Binder Chemistry at an Edge Strand of a Corynebacterium Protein

How can a small protein hold a surface that is greasy, charged and hungry for backbone hydrogen bonds all at once? That is the problem posed by this site on a translation initiation inhibitor from Corynebacterium. One target strand (A92 to L96) offers its backbone alongside the side chains of V93 and Y95. Nearby lie a helix with V30 and E33, and the chain's first residues, M1, V2 and F4. Among them sit the charges of R83 and E89.

The binder is a 79-residue minibinder. Its first strand pairs with the target strand through the backbones of S1, Q3 and I5, while later strands cover the helix and the chain start. Every structure and binding outcome here is a computer prediction, not a laboratory measurement.

Target sequence: MVAFDSDANIVGEGDIEAQTEQVFKNLQAVVEEAGGTINNIVSTTTYLADVTDAPVVNAARARYFTGEVLPTHTVIGVVALARPQFLVEISAVAYLGDL

Starting binder sequence: SLQEIRDFLTNVDGELREVAAIVGPDGRLRVRIVDADGRFVFRSSSERVPMDSELSLVSADDREVRIRAGDRVFAFPVN

Predicted complex (target, then binder):
């Protein structure tokens, strides 16, 4: 997920805090559509254009993930994302359904 | 089961589009796509797939988005 808002506009250009917030909102919306909650996420991989932005992502994680067991968290610095406006991308795995 | 939230970044008529896809616990493929008004909407498959189906983007244009789930292909209308 990248920082598109509901009107498919890139938000928070140059603003890692705004982009990170929008990415988490987008992850939450997709999990909720599938019948889950944000706390069903068990694994995240975070791609940063600047790896020194990791503390911003960590702060957002603490606001969104409120369950007993927090998701795994891998942070990767990359040379570039799909567009130069993107500062962060997060992929996630959720635990849903009966096992 | 474990469900990856699949993200596909693709170009449609020179515009970057993000397509999100996940299979829910009901076995339905859910997608988040951009509609004809340029807004994100959710679509759901009418049929069920195995929850462990691999998801891939087949195509996206101004009329529909096609997602492969395992050996099946689903088309989701933009409008």
């Amino acid at each position: 997920m990248v920082a598109f808002d509901s009107d498919a506009n890139i938000v928070g250009e140059g603003d890692i805090e705004a982009q990170t917030e929008q990415v988490f909102k987008n992850l939450q919306a997709v999990v909720e559509e599938a019948g889950g909650t944000i706390n069903n996420i068990v694994s995240t991989t975070t791609y940063l254009a600047d790896v020194t932005d990791a503390p911003v992502v960590n702060a957002a994680r603490a606001r969104y993930f409120t369950g007993e067991v927090l998701p795994t968290h891998t942070v990767i610095g990359v040379v570039a994302l799909a567009r130069p406006q993107f500062l962060v991308e997060i992929s996630a795995v959720a635990y849903l359904g009966d096992l | 089961s474990l469900q990856e939230i699949r993200d596909f970044l693709t170009n449609v008529d020179g515009e970057l589009r993000e397509v999100a896809a996940i299979v829910g616990p009901d076995g339905r493929l859910r997608v988040r796509i951009v509609d004809a008004d340029g807004r994100f909407v959710f679509r759901s498959s009418s049929e069920r797939v195995p929850m462990d189906s691999e998801l891939s983007l087949v195509s996206a244009d101004d009329r529909e988005v096609r997602i492969r789930a395992g050996d099946r292909v689903f088309a989701f209308p933009v409008n």

1. Is it good or bad for binding to make the changes I5→S and R39→T together in the starting binder? Bad, and by a large margin in the predictions; the starting binder remains the running best. Its I5, in a loop after the first strand, packs against target V30 and V31 and makes a backbone hydrogen bond to A92. R39 only grazes S6 and D7. The candidate has no reliable predicted placement, so its contacts can't be read. Small, polar serine probably fills the greasy spot poorly, though R39→T may contribute.

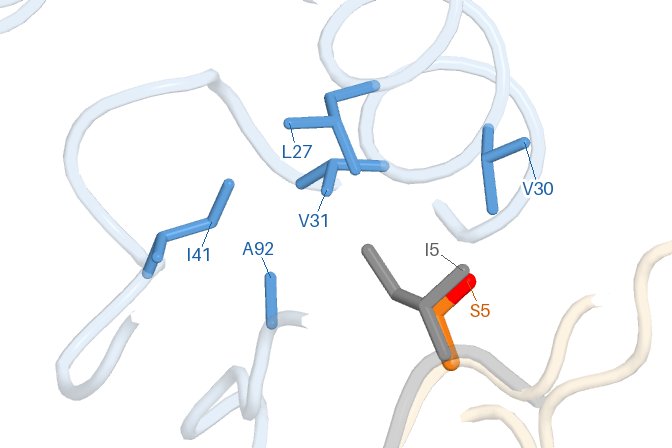
I5→S, with the old side chain gray, the new one orange and the target's residues, including V30, V31 and A92, blue. These views use one predicted model apiece and draw its polar contacts as dashes; only those that persist from model to model count as bonds in the text.

2. How does the running best look for binding after E18→F and I22→L? Poor: predicted binding deteriorates greatly, and neither change is kept. Binder E18, on the third strand, packs on target M1 and F4, and its side chain hydrogen-bonds to the backbone of V2. I22, further along, packs on V30 and A34. Phenylalanine can't replace the carboxylate's hydrogen bond, a likely cost, but the model gives no dependable pose and the two changes can't be separated.

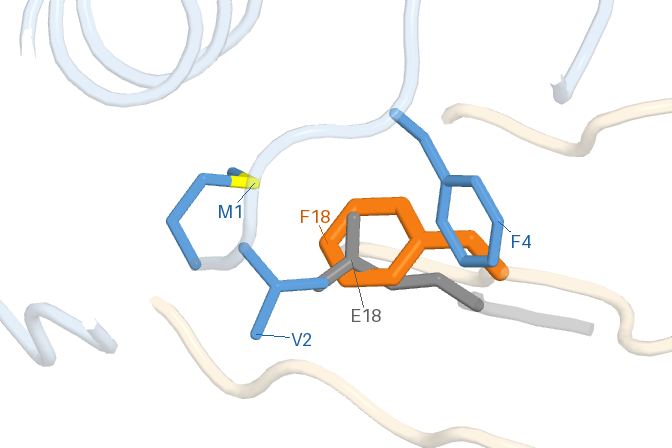
E18→F beside target residues M1, V2 and F4.

3. Would the binder bind better or worse with E18→R and F40→L? Much worse, the model predicts, so the running best stands. This time the negative charge at E18 becomes positive, while F40, on the fifth strand, loses its aromatic ring. F40 packs on target F4, D5, S6 and A8, and its backbone hydrogen-bonds to S6. Leucine is greasy but lacks the flat ring, so it may cover this stretch less well. Again no pose is trustworthy, leaving the blame undivided.

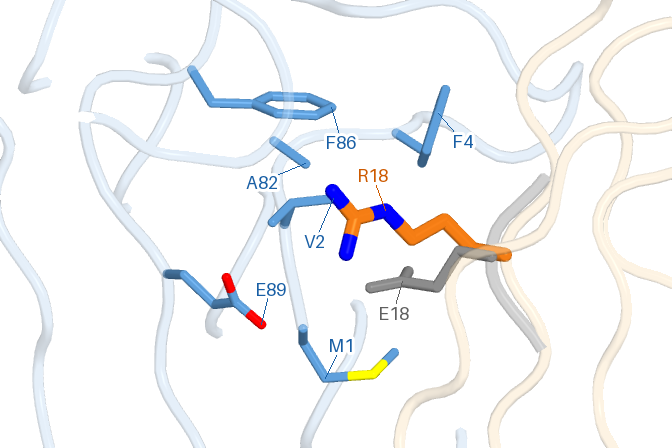
E18→R, laid onto the earlier design's pose, near target residues M1, V2, F4 and E89.

4. What is the binding outcome of D7→I with F42→K? Strongly impaired binding, by prediction, and the running best is unchanged. Binder D7, on the second strand, packs on target M1 and hydrogen-bonds to its backbone, despite having the like charge of E89 close by. F42, on the fifth strand, packs on A29, V30 and E33. Isoleucine has no group to keep D7's hydrogen bond, and lysine swaps an aromatic ring for a charged chain. Either could hurt; the candidate's interface is too uncertain to say which does.

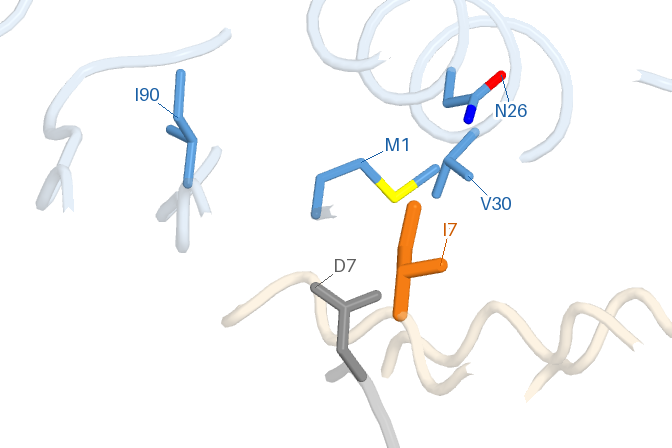
D7→I, with target residues M1, N26, V30 and I90.

5. What is the verdict on L2→T plus R30→Q? Detrimental: predicted binding is worse, and both changes are dropped. L2 lies on the binder's first strand against target V93 and Y95, and T2 still touches both. R30, on the fourth strand, has a salt bridge to E33 and a hydrogen bond to its backbone; Q30 keeps only packing, on E33 and A34. Threonine's smaller, more polar side chain may cover the greasy pair less fully, but the contacts don't show how much each change matters.

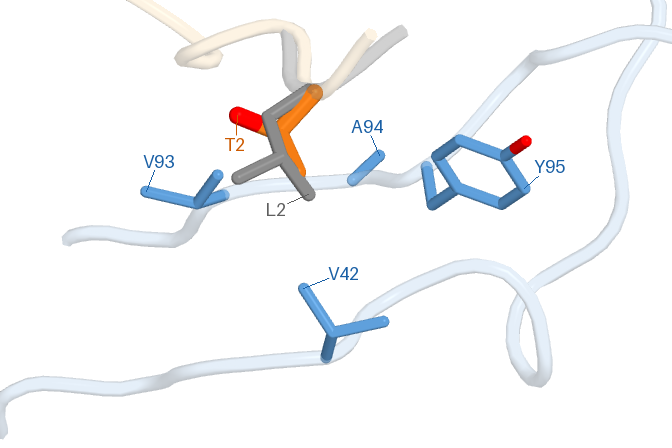
L2→T against target residues V42, V93, A94 and Y95.

6. Are E4→K and L16→I good or bad for binding? Bad: the prediction is worse, and the running best holds. E4, on the binder's first strand, packs on target V93, and K4 does too, with its charge reversed. L16, on the third strand, covers F4, R83 and F86, whereas I16 reaches only R83. I5 also loses its packing on V31. The differently shaped isoleucine plausibly leaves the two target phenylalanines less covered, although E4→K changes at the same time.

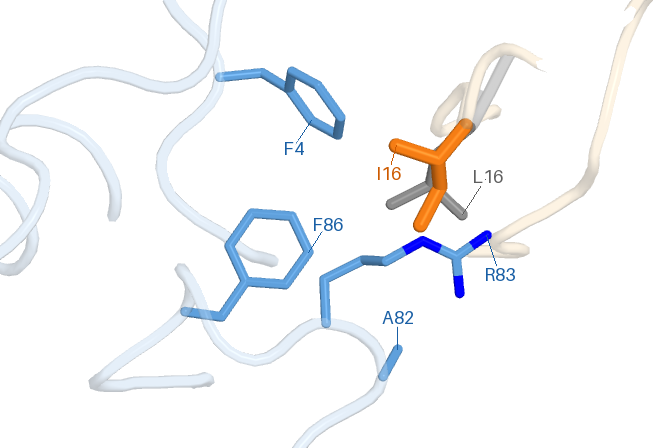
L16→I near target residues F4, A82, R83 and F86.

7. How does binding look after Q3→S and L9→F? Promising: predicted binding improves, and both changes carry forward in a new running best. Position 3 is on the binder's first strand, and S3 keeps the backbone hydrogen bond to target A94 while giving up Q3's packing on L96. On the second strand, L9 merely brushed V2, F4 and A82; F9 packs on V2, A82 and E89. The larger aromatic side chain may account for the gain, but the changes aren't tested apart. R32 loses its packing on N26.

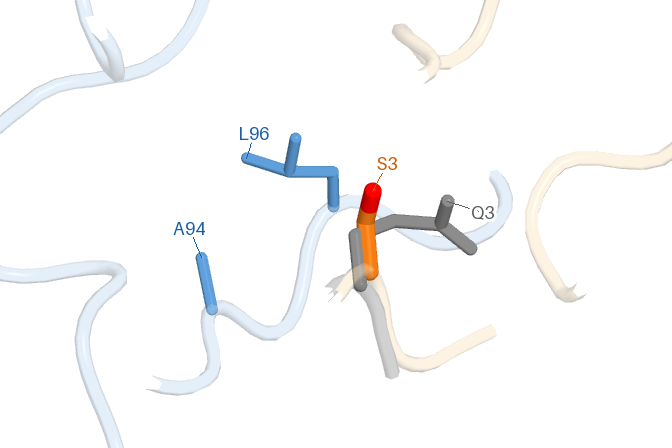
Q3→S beside target residues A94 and L96.

8. Would the new running best bind better or worse with E15→F and F42→W? Much worse, apparently, according to the model, so neither is adopted. E15, on the third strand, only skims target R83, and F15 finds no steady partner. W42 still packs on V30 and E33 but loses A29. Elsewhere I5 gains L27, while E18 loses M1. Tryptophan's bulk may fit less well than phenylalanine here, yet these modest contact shifts don't fully explain so large a drop.

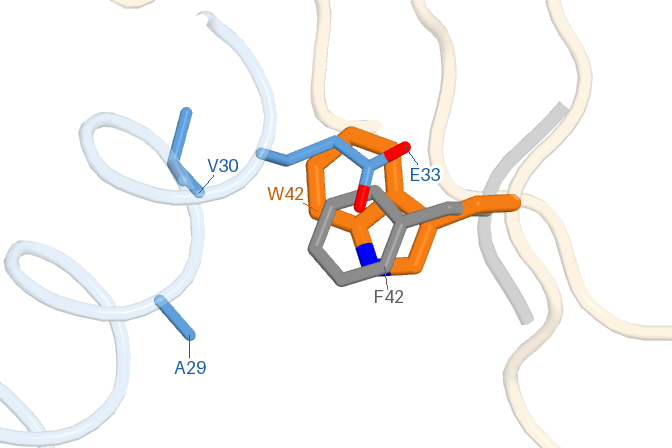
F42→W at the target helix, with A29, V30 and E33.

9. How would one characterise the binding outcome of I5→Q and E15→A? Severely impaired, in the prediction, and the running best is kept. I5 now packs on target V30, V31 and A92, besides its backbone hydrogen bond to A92. Glutamine is longer than serine but also polar, so a poor match to these greasy neighbours is again a reasonable inference. E15 has only a glancing contact with R83. The candidate's placement is unreliable, and the two changes remain entangled.

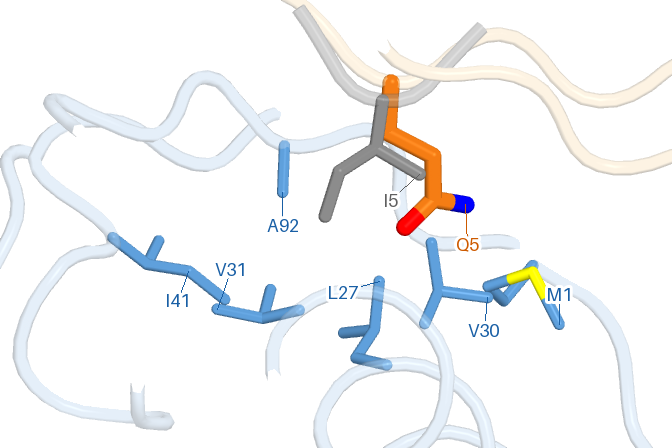
I5→Q, with target residues L27, V30, V31, I41 and A92.

10. What is the verdict on D7→A together with V34→L? Detrimental, with a large predicted loss; both are discarded. A7 still packs on target M1, but the hydrogen bond from D7's side chain to the M1 backbone is gone. V34, on the fourth strand, barely met A8, and L34 packs on it properly. I5 also gains L27. So the candidate adds greasy contact and still falls back, which makes the missing polar contact at D7 a plausible cause, though not an isolated one.

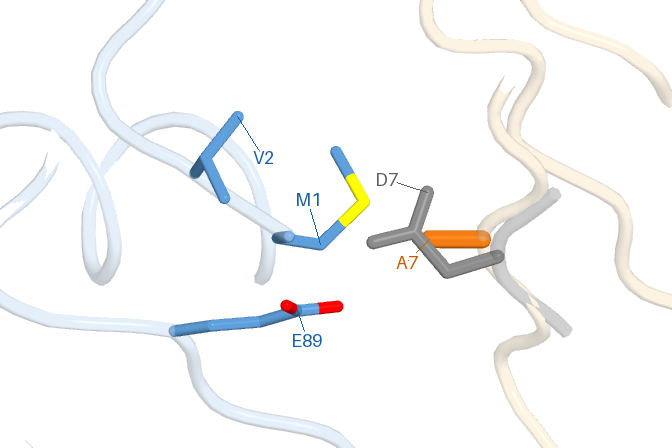
D7→A beside target residues M1, V2 and E89.

11. Is it good or bad for binding to combine D7→I with G38→Y? Bad, again by a large predicted margin, and the running best stays. I7 packs on target M1 without the hydrogen bond, so extra greasy bulk does not replace what aspartate's polar group supplied. Y38, near the start of the fifth strand, only grazes D7 and A8 of the target, just as G38 did. R32 gains N26, while A20 loses M1 and R30 loses A34. A share of the damage could still come from G38→Y.

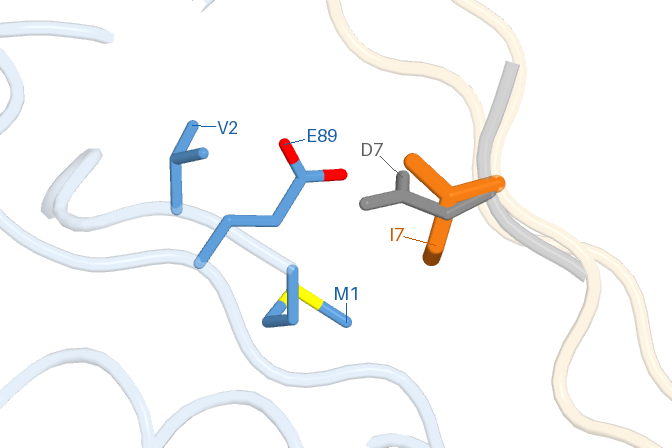
D7→I in the later design, near target residues M1, V2 and E89.

12. How does the binder look with L16→Q and F42→K? Poor: predicted binding deteriorates greatly, and the running best is untouched. These changes put polar chemistry at two greasy contact points: L16 against target F4, R83 and F86, and F42 against A29, V30 and E33. Glutamine and lysine probably suit the greasy parts of those surfaces badly. With no believable pose for the candidate, the share of each can't be judged.

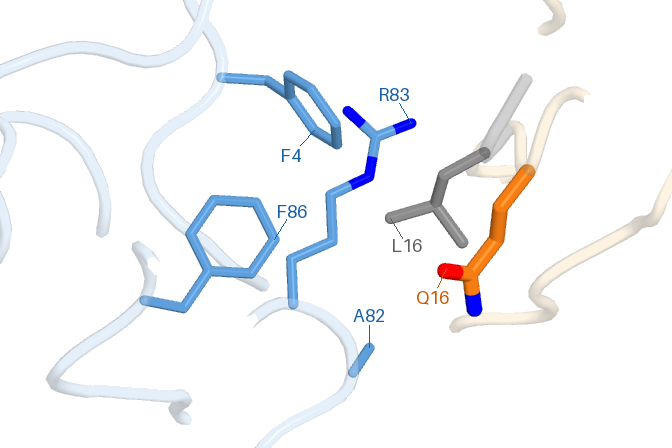
L16→Q near target residues F4, A82, R83 and F86.

13. Would binding be better or worse after E18→R and M51→L? Much worse, the model expects, so both are rejected. Here the contacts are readable: R18 packs on target F4 but loses M1 and the hydrogen bond to the V2 backbone. M51, in a loop, packs on L96, while L51 just touches G97. S1 also loses its backbone hydrogen bond to L96, and A20 loses M1, though R32 gains it. Losing glutamate's hydrogen bond is a likely part of the cost, not provably all of it.

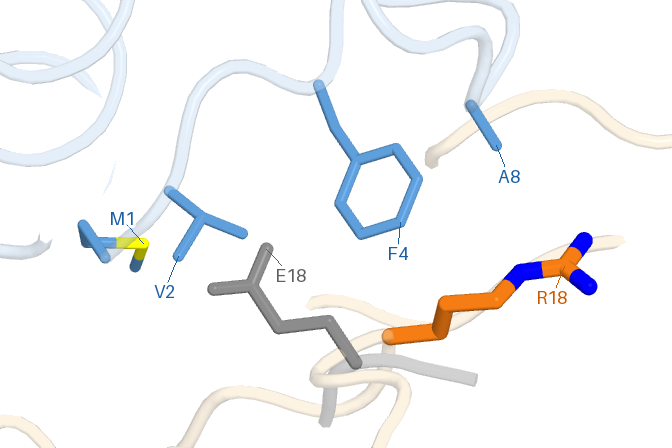
E18→R with target residues M1, V2, F4 and A8.

14. How do S1→H and V23→M alter the binding outcome? Essentially unchanged binding is predicted, and the running best is retained without them. H1 keeps the backbone hydrogen bonds to target L96 and G97, which don't depend on the side chain's identity. M23, on the third strand, touches L96 as lightly as V23 did. R30 loses its hydrogen bond to E33 and its packing on A34, and M51 loses L96, yet the overall prediction hardly moves. The contacts don't explain why.

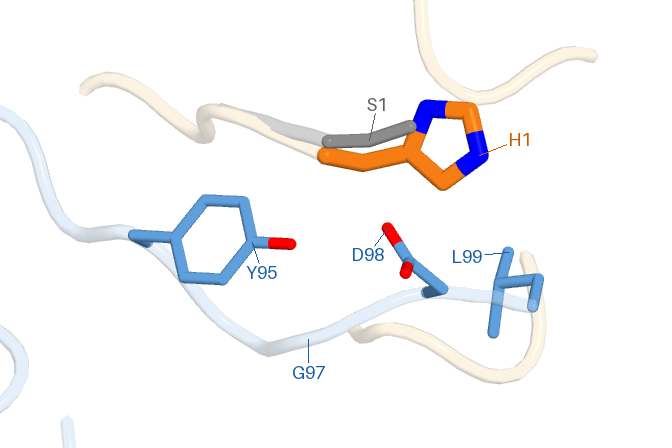
S1→H near target residues Y95, G97, D98 and L99.

15. What is the verdict on E18→A with R32→Y? Detrimental, and heavily so in the prediction; neither is kept. Alanine removes the side-chain group with which E18 reaches the V2 backbone, and most of the bulk set against target M1 and F4. R32, on the fourth strand, only brushes M1, N26 and V30, so less seems at stake there. Still, the model offers no secure placement, and tyrosine's effect can't be excluded.

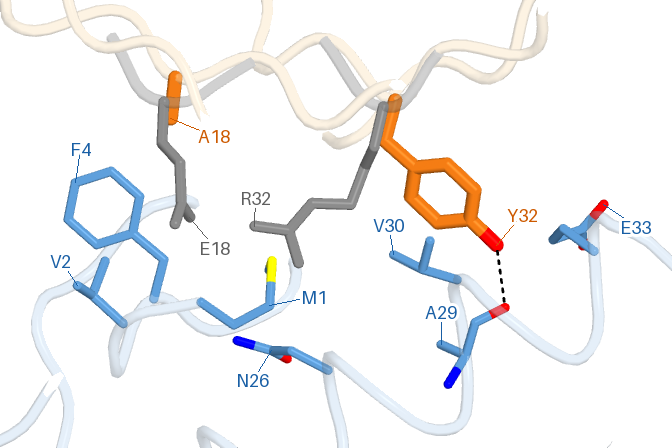
E18→A and R32→Y, with target residues including M1, V2, F4, N26 and V30.

16. Are S3→V and R30→V good or bad for binding? Good: predicted binding improves, and both enter the running best. V3 keeps the backbone hydrogen bond to target A94 and adds packing on A94 and L96, a sensible match of greasy side chains. V30 still packs on E33 but gives up R30's hydrogen bond to that residue's backbone and its contact with A34. I22 loses V30 of the target. The added greasy contact at position 3 may help, but the gain belongs to the pair.

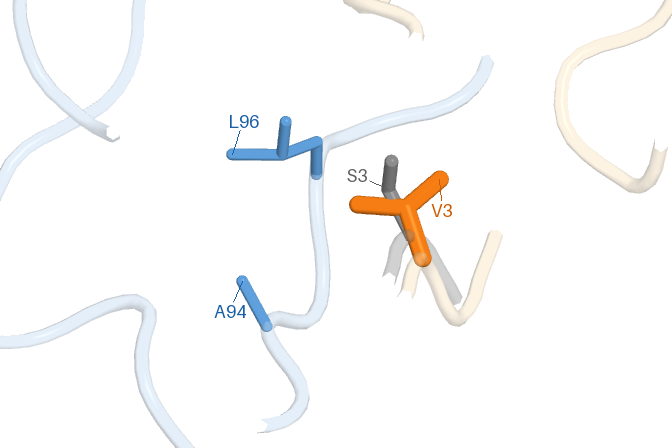
S3→V beside target residues A94 and L96.

The overall best is this last candidate, which differs from the starting binder by Q3→V, L9→F and R30→V.

Final binder sequence: SLVEIRDFFTNVDGELREVAAIVGPDGRLVVRIVDADGRFVFRSSSERVPMDSELSLVSADDREVRIRAGDRVFAFPVN

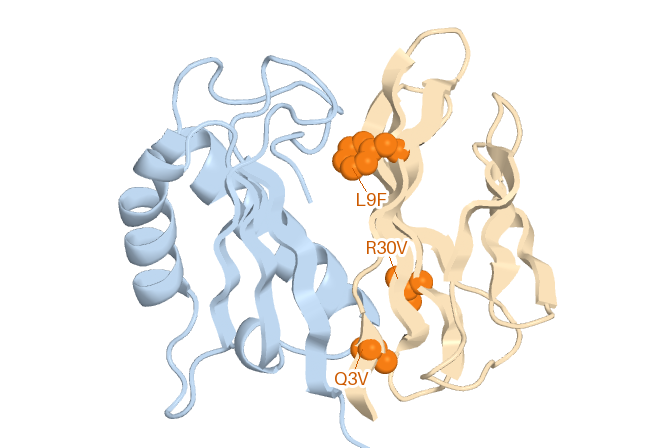
The whole final complex, with the target pale blue, the binder pale orange and the side chains that differ from the start shown as orange spheres.

What, then, does this target want from a binder? The predictions favor a first strand that keeps its backbone hydrogen bonds to target L96, A94 and A92. Position 3 tolerates different side chains while that pairing lasts, and valine there adds greasy contact. Position 5 seems to need a greasy side chain, since both polar replacements fare badly.

At the target's chain start, the safest choice is to keep aspartate at 7 and glutamate at 18, whose side chains hydrogen-bond to the backbones of M1 and V2. Every greasy, small or positively charged substitute tried there coincides with a large predicted loss. Leucine at 16 and phenylalanine at 40 and 42 also look worth keeping, with polar or charged replacements at 16 and 42 best avoided. Phenylalanine at 9 belongs to an improved pair.

Position 30 is a caution against counting charges: the arginine facing E33 looks useful, yet valine sits in the best design. Because every candidate carries two changes, these are leanings, not proofs, and single changes would be the way to test them.